# Substitutions in a minibinder modelled against RusA

The starting design was a 64-residue minibinder set against the crossover junction endodeoxyribonuclease RusA from Aquificaceae. All structures and outcomes reflect a prediction of the interface rather than a laboratory measurement.

Target: MISEMEEIELYLSKLPVPKSNRYIRPKGGKVFKPPRVTNWEARAIWELREQFKGDAIDYEISVDITLILPNRRKRDIDNMLKSLWDVMEKAGVIKNDNLIFEVHTVKKIEKGKEGVIIKIRPFQSP

Starting design: MKNVKVRNDIFDGDRFIMRVRTDELVEEVSDAVLDRLERQAVAIARRLNPGLDARTIEITTEVQ

The two are predicted to dock like this:
Amino acid sequence: MISEMEEIELYLSKLPVPKSNRYIRPKGGKVFKPPRVTNWEARAIWELREQFKGDAIDYEISVDITLILPNRRKRDIDNMLKSLWDVMEKAGVIKNDNLIFEVHTVKKIEKGKEGVIIKIRPFQSP
Amino acid sequence: MKNVKVRNDIFDGDRFIMRVRTDELVEEVSDAVLDRLERQAVAIARRLNPGLDARTIEITTEVQ
């Protein structure tokens, strides 16, 4: 059976802004995210909601992440993925990120281009 | 440049937690590269599984 399992493919037009353990903390004030993080999240959530309709995924998944990178600059991949998990959950693509049992990351250098390709399929236990 | 393909399977004792696969271009495949990719895989797994105890994590690595 060639198509027993359904694959969901989603695209983000901008690379995730890495999350930091440090948020901006005005003296004596509330902690808040920098505008670059907030703006990226809003765009990503909007893009995901436009592409993903229906109820959030509630089963165990394998996720392939292709990062389309404009250059070879060093990037904090695990912190970029933190941002991605958050928006996938906030946009209602997945019910909870604890459903992710396999992550496959691929870097592709495409000069002057950027984006993220997300492929989701049911997880097949080893 | 060389393509390194690494699979890190993360266990908590005998219990499978998750798998992290990384495809990355590097200048040379070295112990330092493999150590970095393992640390990255652990960071990913701990973010997705906050209850993981560093003292009980076991990792099986396959270079493909």

The binder's second strand paired with target residues 101–105 through backbone hydrogen bonds from R19, R21 and D23, flanked by F16, M18 and E24. Its helix laid Q40, A43, I44, R47 and L48 across a neighbouring, largely helical target surface that included I77, D78, L81, K82 and W85. Each trial made substitutions in the running best, initially this design.

## Trial 1: V20I/A43R

Binder strand residue V20 grazed target V103, and helix residue A43 rested against target D78. Bearing V20I/A43R, the binder was predicted to bind with about unchanged strength, and neither substitution was kept. I20 sat more firmly against V103 and R43 formed a salt bridge with D78, but binder M18 lost target E102 and V103, possibly cancelling those gains.

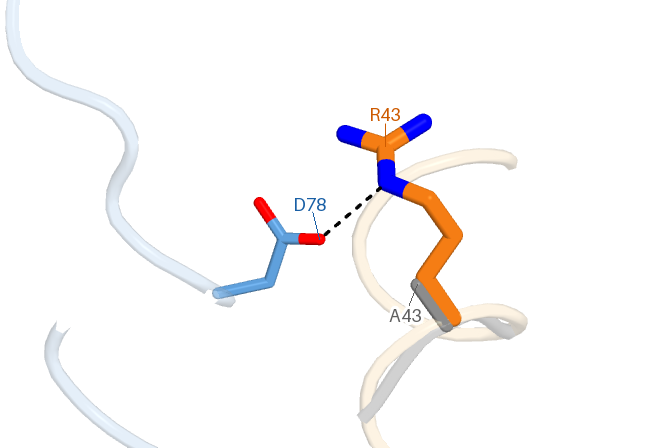
A43R beside target D78, with the old side chain in gray, the new one in orange and target residues in blue. Each close-up shows one of several predicted models, with close polar atoms joined by dashes; some don't hold up in repeat predictions, and the text doesn't count them.

## Trial 2: L25I/L48P

Binder L25, on the strand, brushed target R72, while L48, on the helix, lay against target W85, D97 and I100. The L25I/L48P variant was expected to bind less tightly than the running best and was dropped. I25 had no consistent contact, and P48 only skimmed leucine's former partners. Proline probably covered this partly hydrophobic patch poorly and may have distorted the helix.

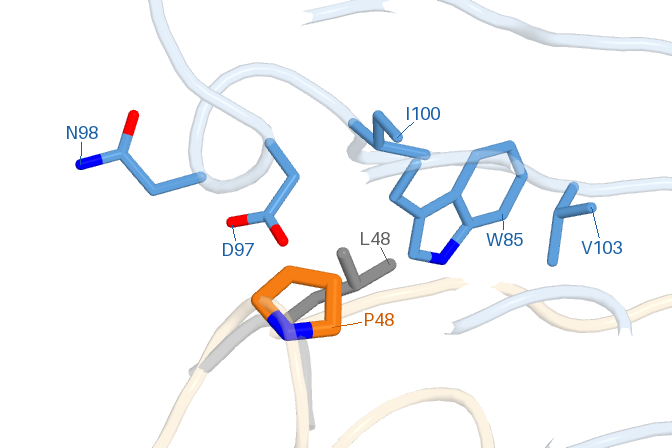
L48P with target W85, D97 and I100.

## Trial 3: D23L/E24A/I44V

Binder D23 hydrogen-bonded to target H104 and T105, E24 formed a salt bridge with target K107, and I44 met target D78 and L81. The binder bearing D23L/E24A/I44V fell far short of the running best in the prediction and was discarded. It could not be placed reliably on the target. Removing the acidic side chains while shrinking a helix contact may have weakened both parts of the interface.

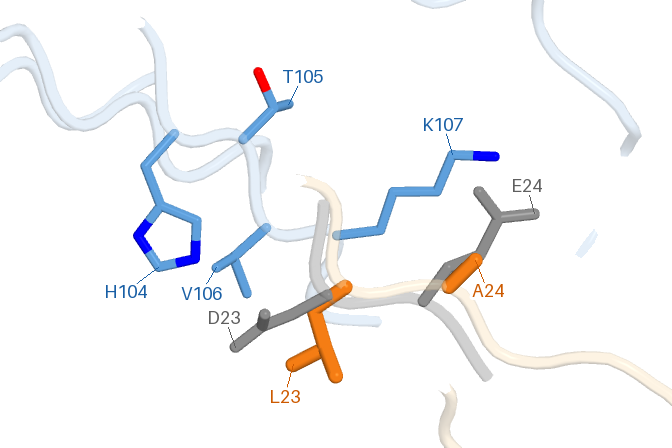
D23L and E24A with target H104, T105, V106 and K107.

## Trial 4: M18V/R47Y

Binder strand residue M18 touched target F101, E102 and V103. On the helix, R47 lay along target K82 and W85 and formed salt bridges with D86 and D97. Following M18V/R47Y, predicted binding was much weaker, and the pair was rejected. V18 reached only F101, and Y47 exchanged the salt bridges for a hydrogen bond to target K19. Binder Q40 and A43 lost their contacts, suggesting that the bulky ring displaced the helix.

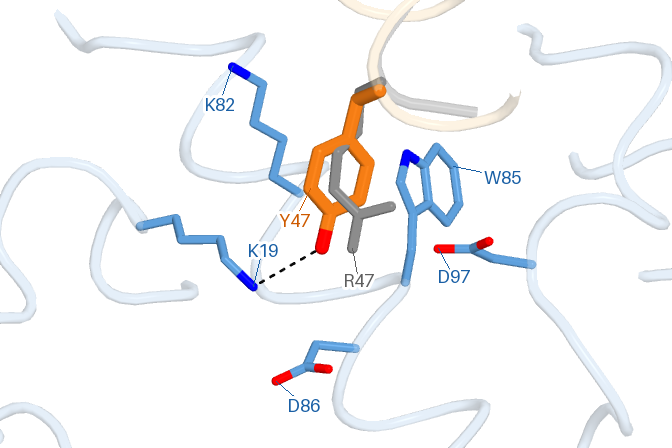
R47Y with target K19, K82, W85, D86 and D97.

## Trial 5: M18V/E28D/R47N

Binder M18 and R47 were replaced again, along with E28, a loop residue without regular target contact. With M18V/E28D/R47N in place, the binder roughly matched the running best in the model and was not adopted. V18 again reached only F101, D28 stayed clear, and N47 touched target K82 and hydrogen-bonded to the backbone of target D78. The contrast with trial 4 suggested that asparagine suited this site better than tyrosine.

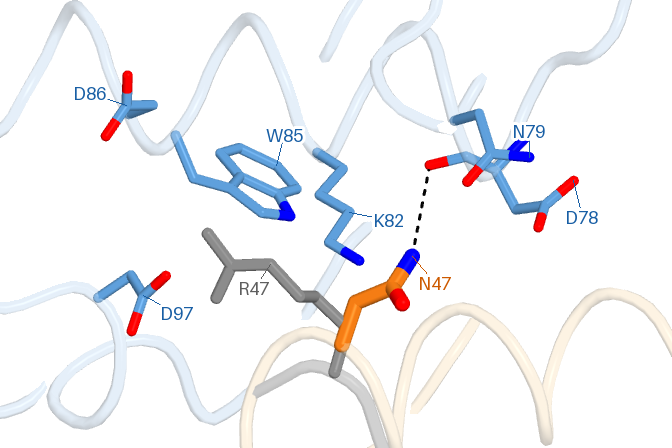
R47N with target D78, K82, D86 and D97.

## Trial 6: E38K/R47N

Binder helix residue E38 had no lasting target contact, and R47 still bridged to target D86 and D97. The modelled interaction of the E38K/R47N variant gained strength, making it the running best. K38 remained off the interface, while N47 again bonded to the target's D78 backbone and touched K82. A short, neutral amide may fit beside that lysine more comfortably than arginine, although the charge reversal at 38 could also have contributed.

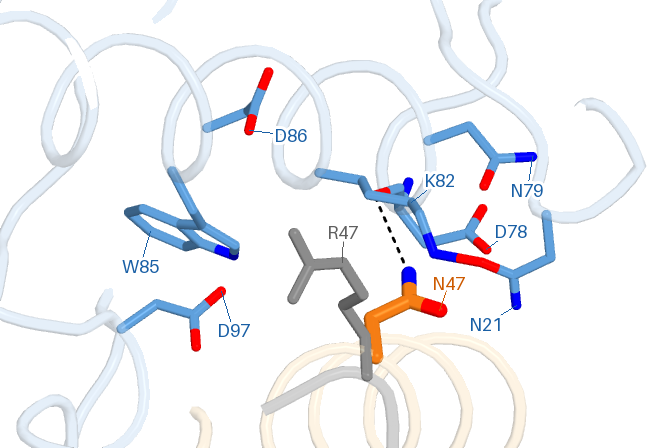
R47N with target D78, N79, K82 and W85.

## Trial 7: R21Q/N47E

Binder R21 formed a salt bridge with target E102 and lay against H104, while N47 bonded to the target's D78 backbone. Bearing R21Q/N47E, the binder was predicted to bind far less strongly, so both were abandoned. Q21 preserved the strand pairing but lost E102. E47 lost the hydrogen bond and brought negative charge near target D97, a likely source of repulsion.

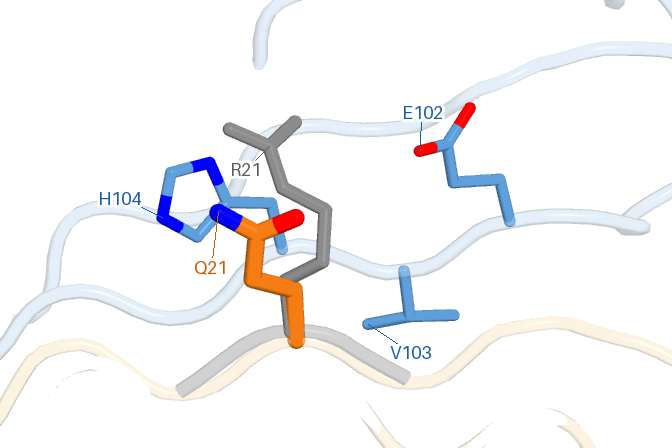
R21Q with target E102, V103 and H104.

## Trial 8: A43H/L48S

Binder A43 touched target D78, and L48 covered target W85, D97 and I100. The A43H/L48S variant was expected to bind less tightly than the running best and was set aside. H43 added a hydrogen bond to D78, but S48 retained only D97. Losing nonpolar contact with W85 and I100 probably outweighed the new bond.

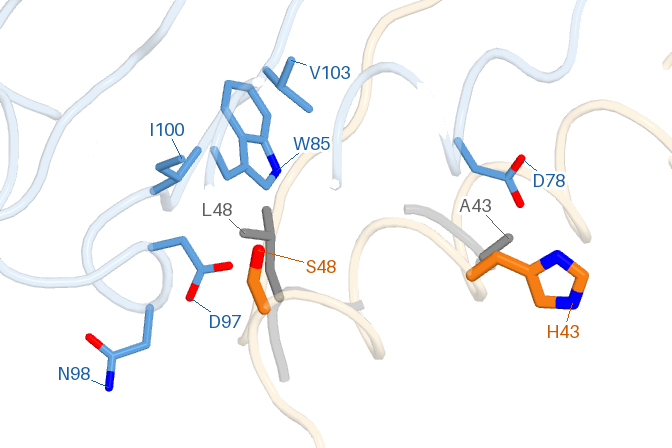
L48S and A43H with target D78, W85, D97 and I100.

## Trial 9: D23N/N47V/L48I

Binder D23 hydrogen-bonded to target H104 and N47 to the target's D78 backbone, while L48 occupied the W85 patch. The binder bearing D23N/N47V/L48I underperformed the running best in the prediction and was not retained. N23 and I48 kept their predecessors' contacts, whereas V47 touched target D78 and K82 without hydrogen bonding. That missing bond, the lost charge at 23 or altered branching at 48 could each have mattered.

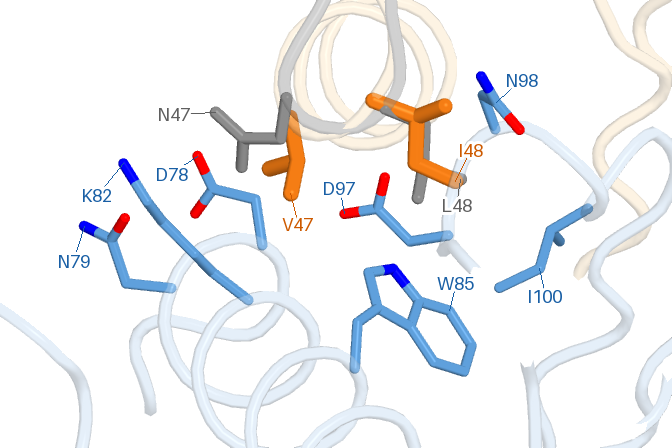
L48I and N47V with target D78, K82, W85 and I100.

## Trial 10: R21M/T22I

Binder R21 paired with target E102 but also sat near the like-charged target R121. Its neighbour T22 only grazed target H104 and T105. Following R21M/T22I, predicted binding was about as strong as before, and the running best stood. M21 lay across E102 and H104, I22 remained marginal, and binder R19 took over the salt bridge to E102. Position 21 apparently did not need a charge.

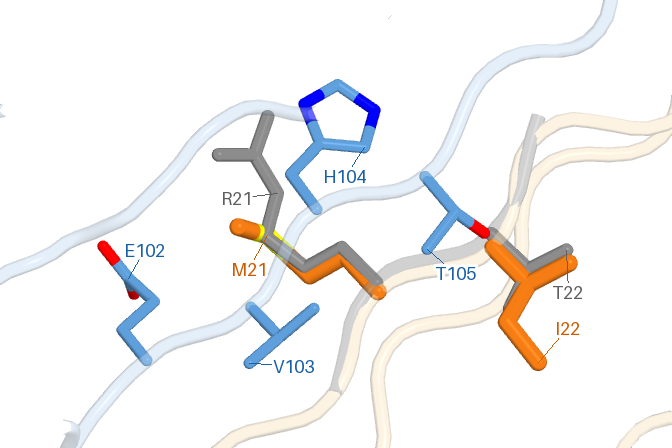
R21M and T22I with target E102, H104 and T105.

## Trial 11: K5V/R21L/D23E

Binder K5, on the first strand, lay away from the interface. R21 engaged target E102 and H104, and D23 engaged target H104, T105 and V106. With K5V/R21L/D23E in place, the binder was predicted to outperform the running best and replaced it. V5 made no steady contact, L21 covered E102 and H104, and E23 added backbone hydrogen bonding to target K107. Binder R19 bridged to E102, and I44 reached target V103. Longer strand pairing and removal of the charge near target R121 plausibly helped, but no substitution was isolated.

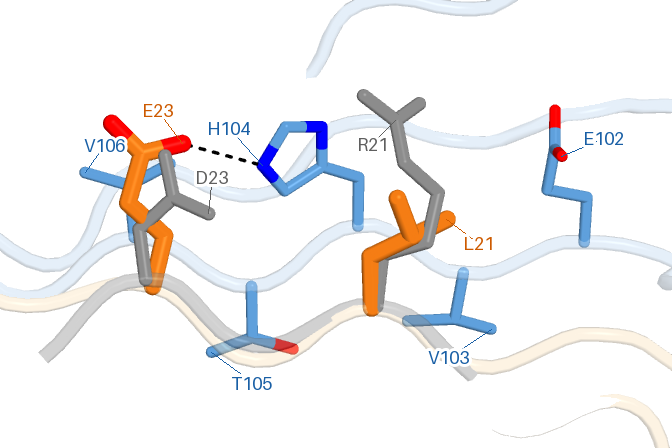
R21L and D23E with target E102, H104, T105 and V106.

## Trial 12: L21V/R36K/I44L

Binder L21 spanned target E102 and H104, helix residue R36 sat near target K107, and I44 touched target D78, L81 and V103. The modelled interaction of the L21V/R36K/I44L variant lost considerable strength, and the variant was discarded. V21 no longer reached E102, K36 stayed clear of the target, and L44 kept only V103. Binder E23 also lost H104. Reach and shape therefore seemed to matter beyond hydrophobicity alone.

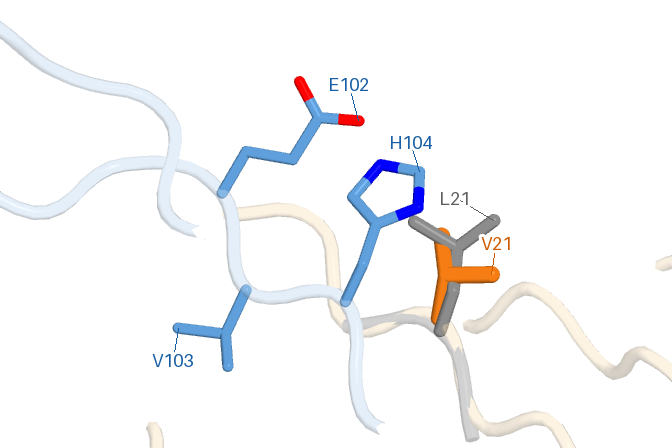
L21V with target E102, V103 and H104.

## Trial 13: F16L/L21R/I44E

Binder strand residue F16 rested on target F123 and P126, L21 on target E102 and H104, and I44 on target D78, L81 and V103. Bearing F16L/L21R/I44E, the binder was predicted to bind much less strongly and was rejected. L16 lost F123, and R21 hydrogen-bonded to H104 without recovering its earlier salt bridge. E44 left isoleucine's partners for target W85, probably because a carboxylate was ill suited to a greasy site bordered by an aspartate.

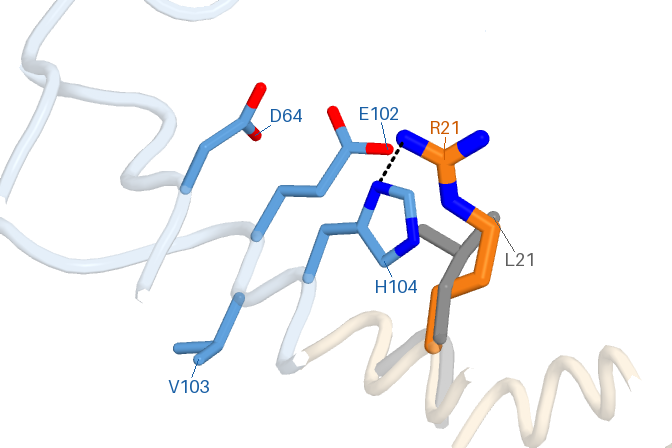
L21R with target D64, E102 and H104.

## Trial 14: F16Y/E23D/I44Y

Binder F16 touched target F123 and P126, E23 bonded to target H104, T105 and K107, and I44 sat against target L81 and V103. The F16Y/E23D/I44Y variant was expected to bind far less tightly and was dropped. Y16 added target F101, but D23 lost H104 and K107, and Y44 exchanged V103 for T105. Because aspartate had reached H104 in earlier designs, the large ring at 44 may have shifted the binder.

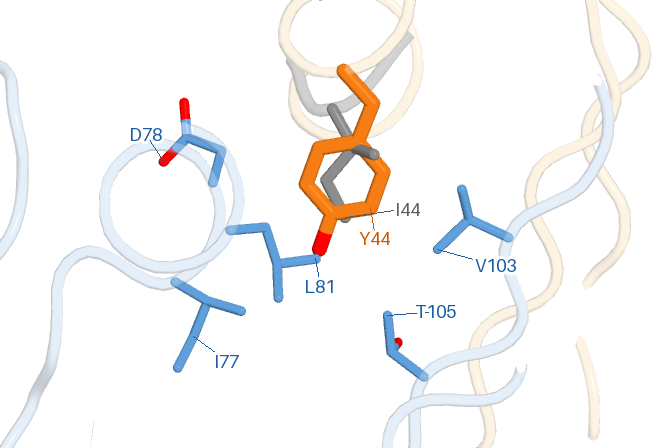
I44Y with target D78, L81, V103 and T105.

## Trial 15: E23I/N47L/L48K

Binder E23 and N47 hydrogen-bonded to target H104 and D78, respectively, and L48 covered target W85, D97 and I100. The binder bearing E23I/N47L/L48K badly underperformed the running best in the model and was not kept. I23 lost H104 and K107, L47 lay against target L81 and K82, and K48 left W85 to bond with the I100 backbone. The substitutions appeared to invert the preferred pattern of polar and nonpolar groups.

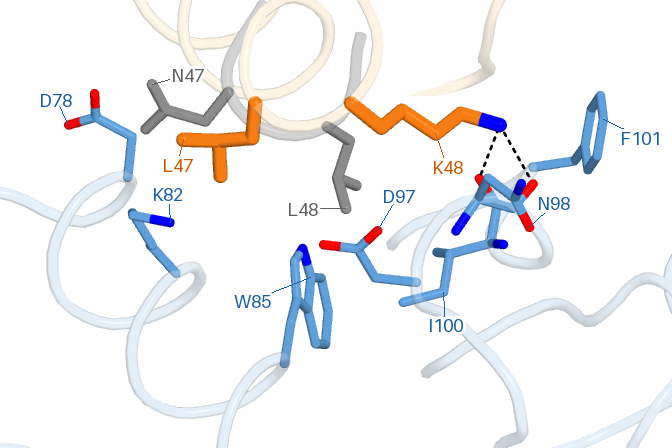
L48K and N47L with target D78, K82, W85 and I100.

## Trial 16: F16Y/E23A

Binder F16 lay against target F123 and P126, and E23 engaged target residues 104–107. Following F16Y/E23A, predicted binding was far weaker, leaving the running best unchanged. Y16 preserved phenylalanine's contacts, but A23 only brushed T105 and K107, and binder E24 lost its salt bridge to K107. Truncating the glutamate, and so loosening this end of the strand, was the likelier cause.

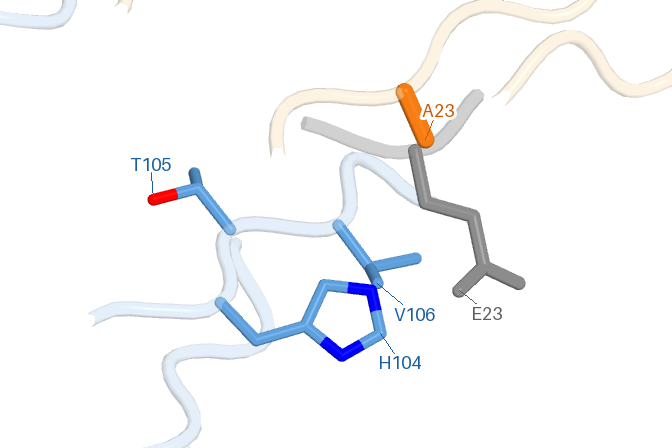
E23A with target H104, T105 and V106.

## Trial 17: F16Y/E23Q/I44P

Binder F16 met target F123 and P126, E23 held target residues 104–107, and I44 contacted target D78, L81 and V103. With F16Y/E23Q/I44P in place, the binder was predicted to underperform the running best and was set aside. Y16 kept its contacts, Q23 retained only the hydrogen bond to H104, and P44 scarcely reached D78. Strand pairing with T105 and K107 disappeared, perhaps through the lost charge, proline's disturbance of the helix, or both.

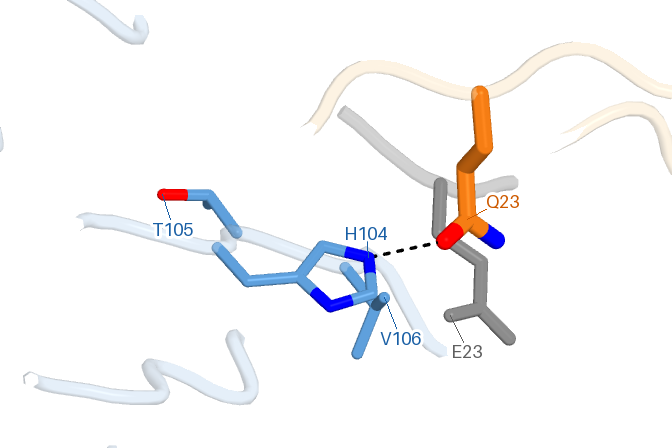
E23Q with target H104, T105 and V106.

## The best design and what the target favored

The best design came from trial 11 and carried K5V/R21L/D23E/E38K/R47N. It was predicted to bind far more strongly than the starting design, with a confidently modelled interface.

Final design: MKNVVVRNDIFDGDRFIMRVLTEELVEEVSDAVLDRLKRQAVAIARNLNPGLDARTIEITTEVQ

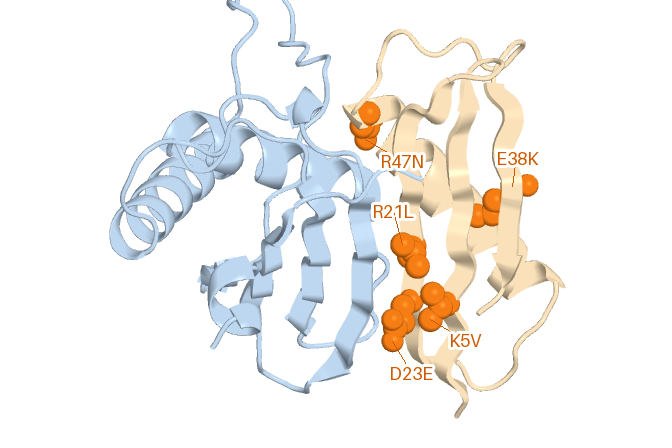
The final complex, with the target in pale blue, the binder in pale orange and side chains that differ from the start as orange spheres.

The predictions favored a binder strand paired with target residues 101–107 through the backbones of positions 19, 21 and 23. Position 21 suited leucine or methionine spanning target E102 and H104, with binder R19 supplying the salt bridge to E102. Acidic residues were preferred at 23 and 24, with E23 bonding to target H104 and E24 pairing with K107. Binder F16 and M18 provided nonpolar contact with target F123, F101 and V103.

On the binder helix, the predictions favored isoleucine at 44 against target L81 and V103, asparagine at 47 bonding to target D78, and leucine at 48 against target W85 and I100. Extra polar bonds from position 43 brought no evident net gain.

The features to avoid were those recurring in designs predicted to bind more weakly: a neutral residue at 23, glutamine or valine at 21, an acidic or aromatic residue at 47, and any tested replacement of I44 or L48. Because every trial combined substitutions, these preferences remained inferences.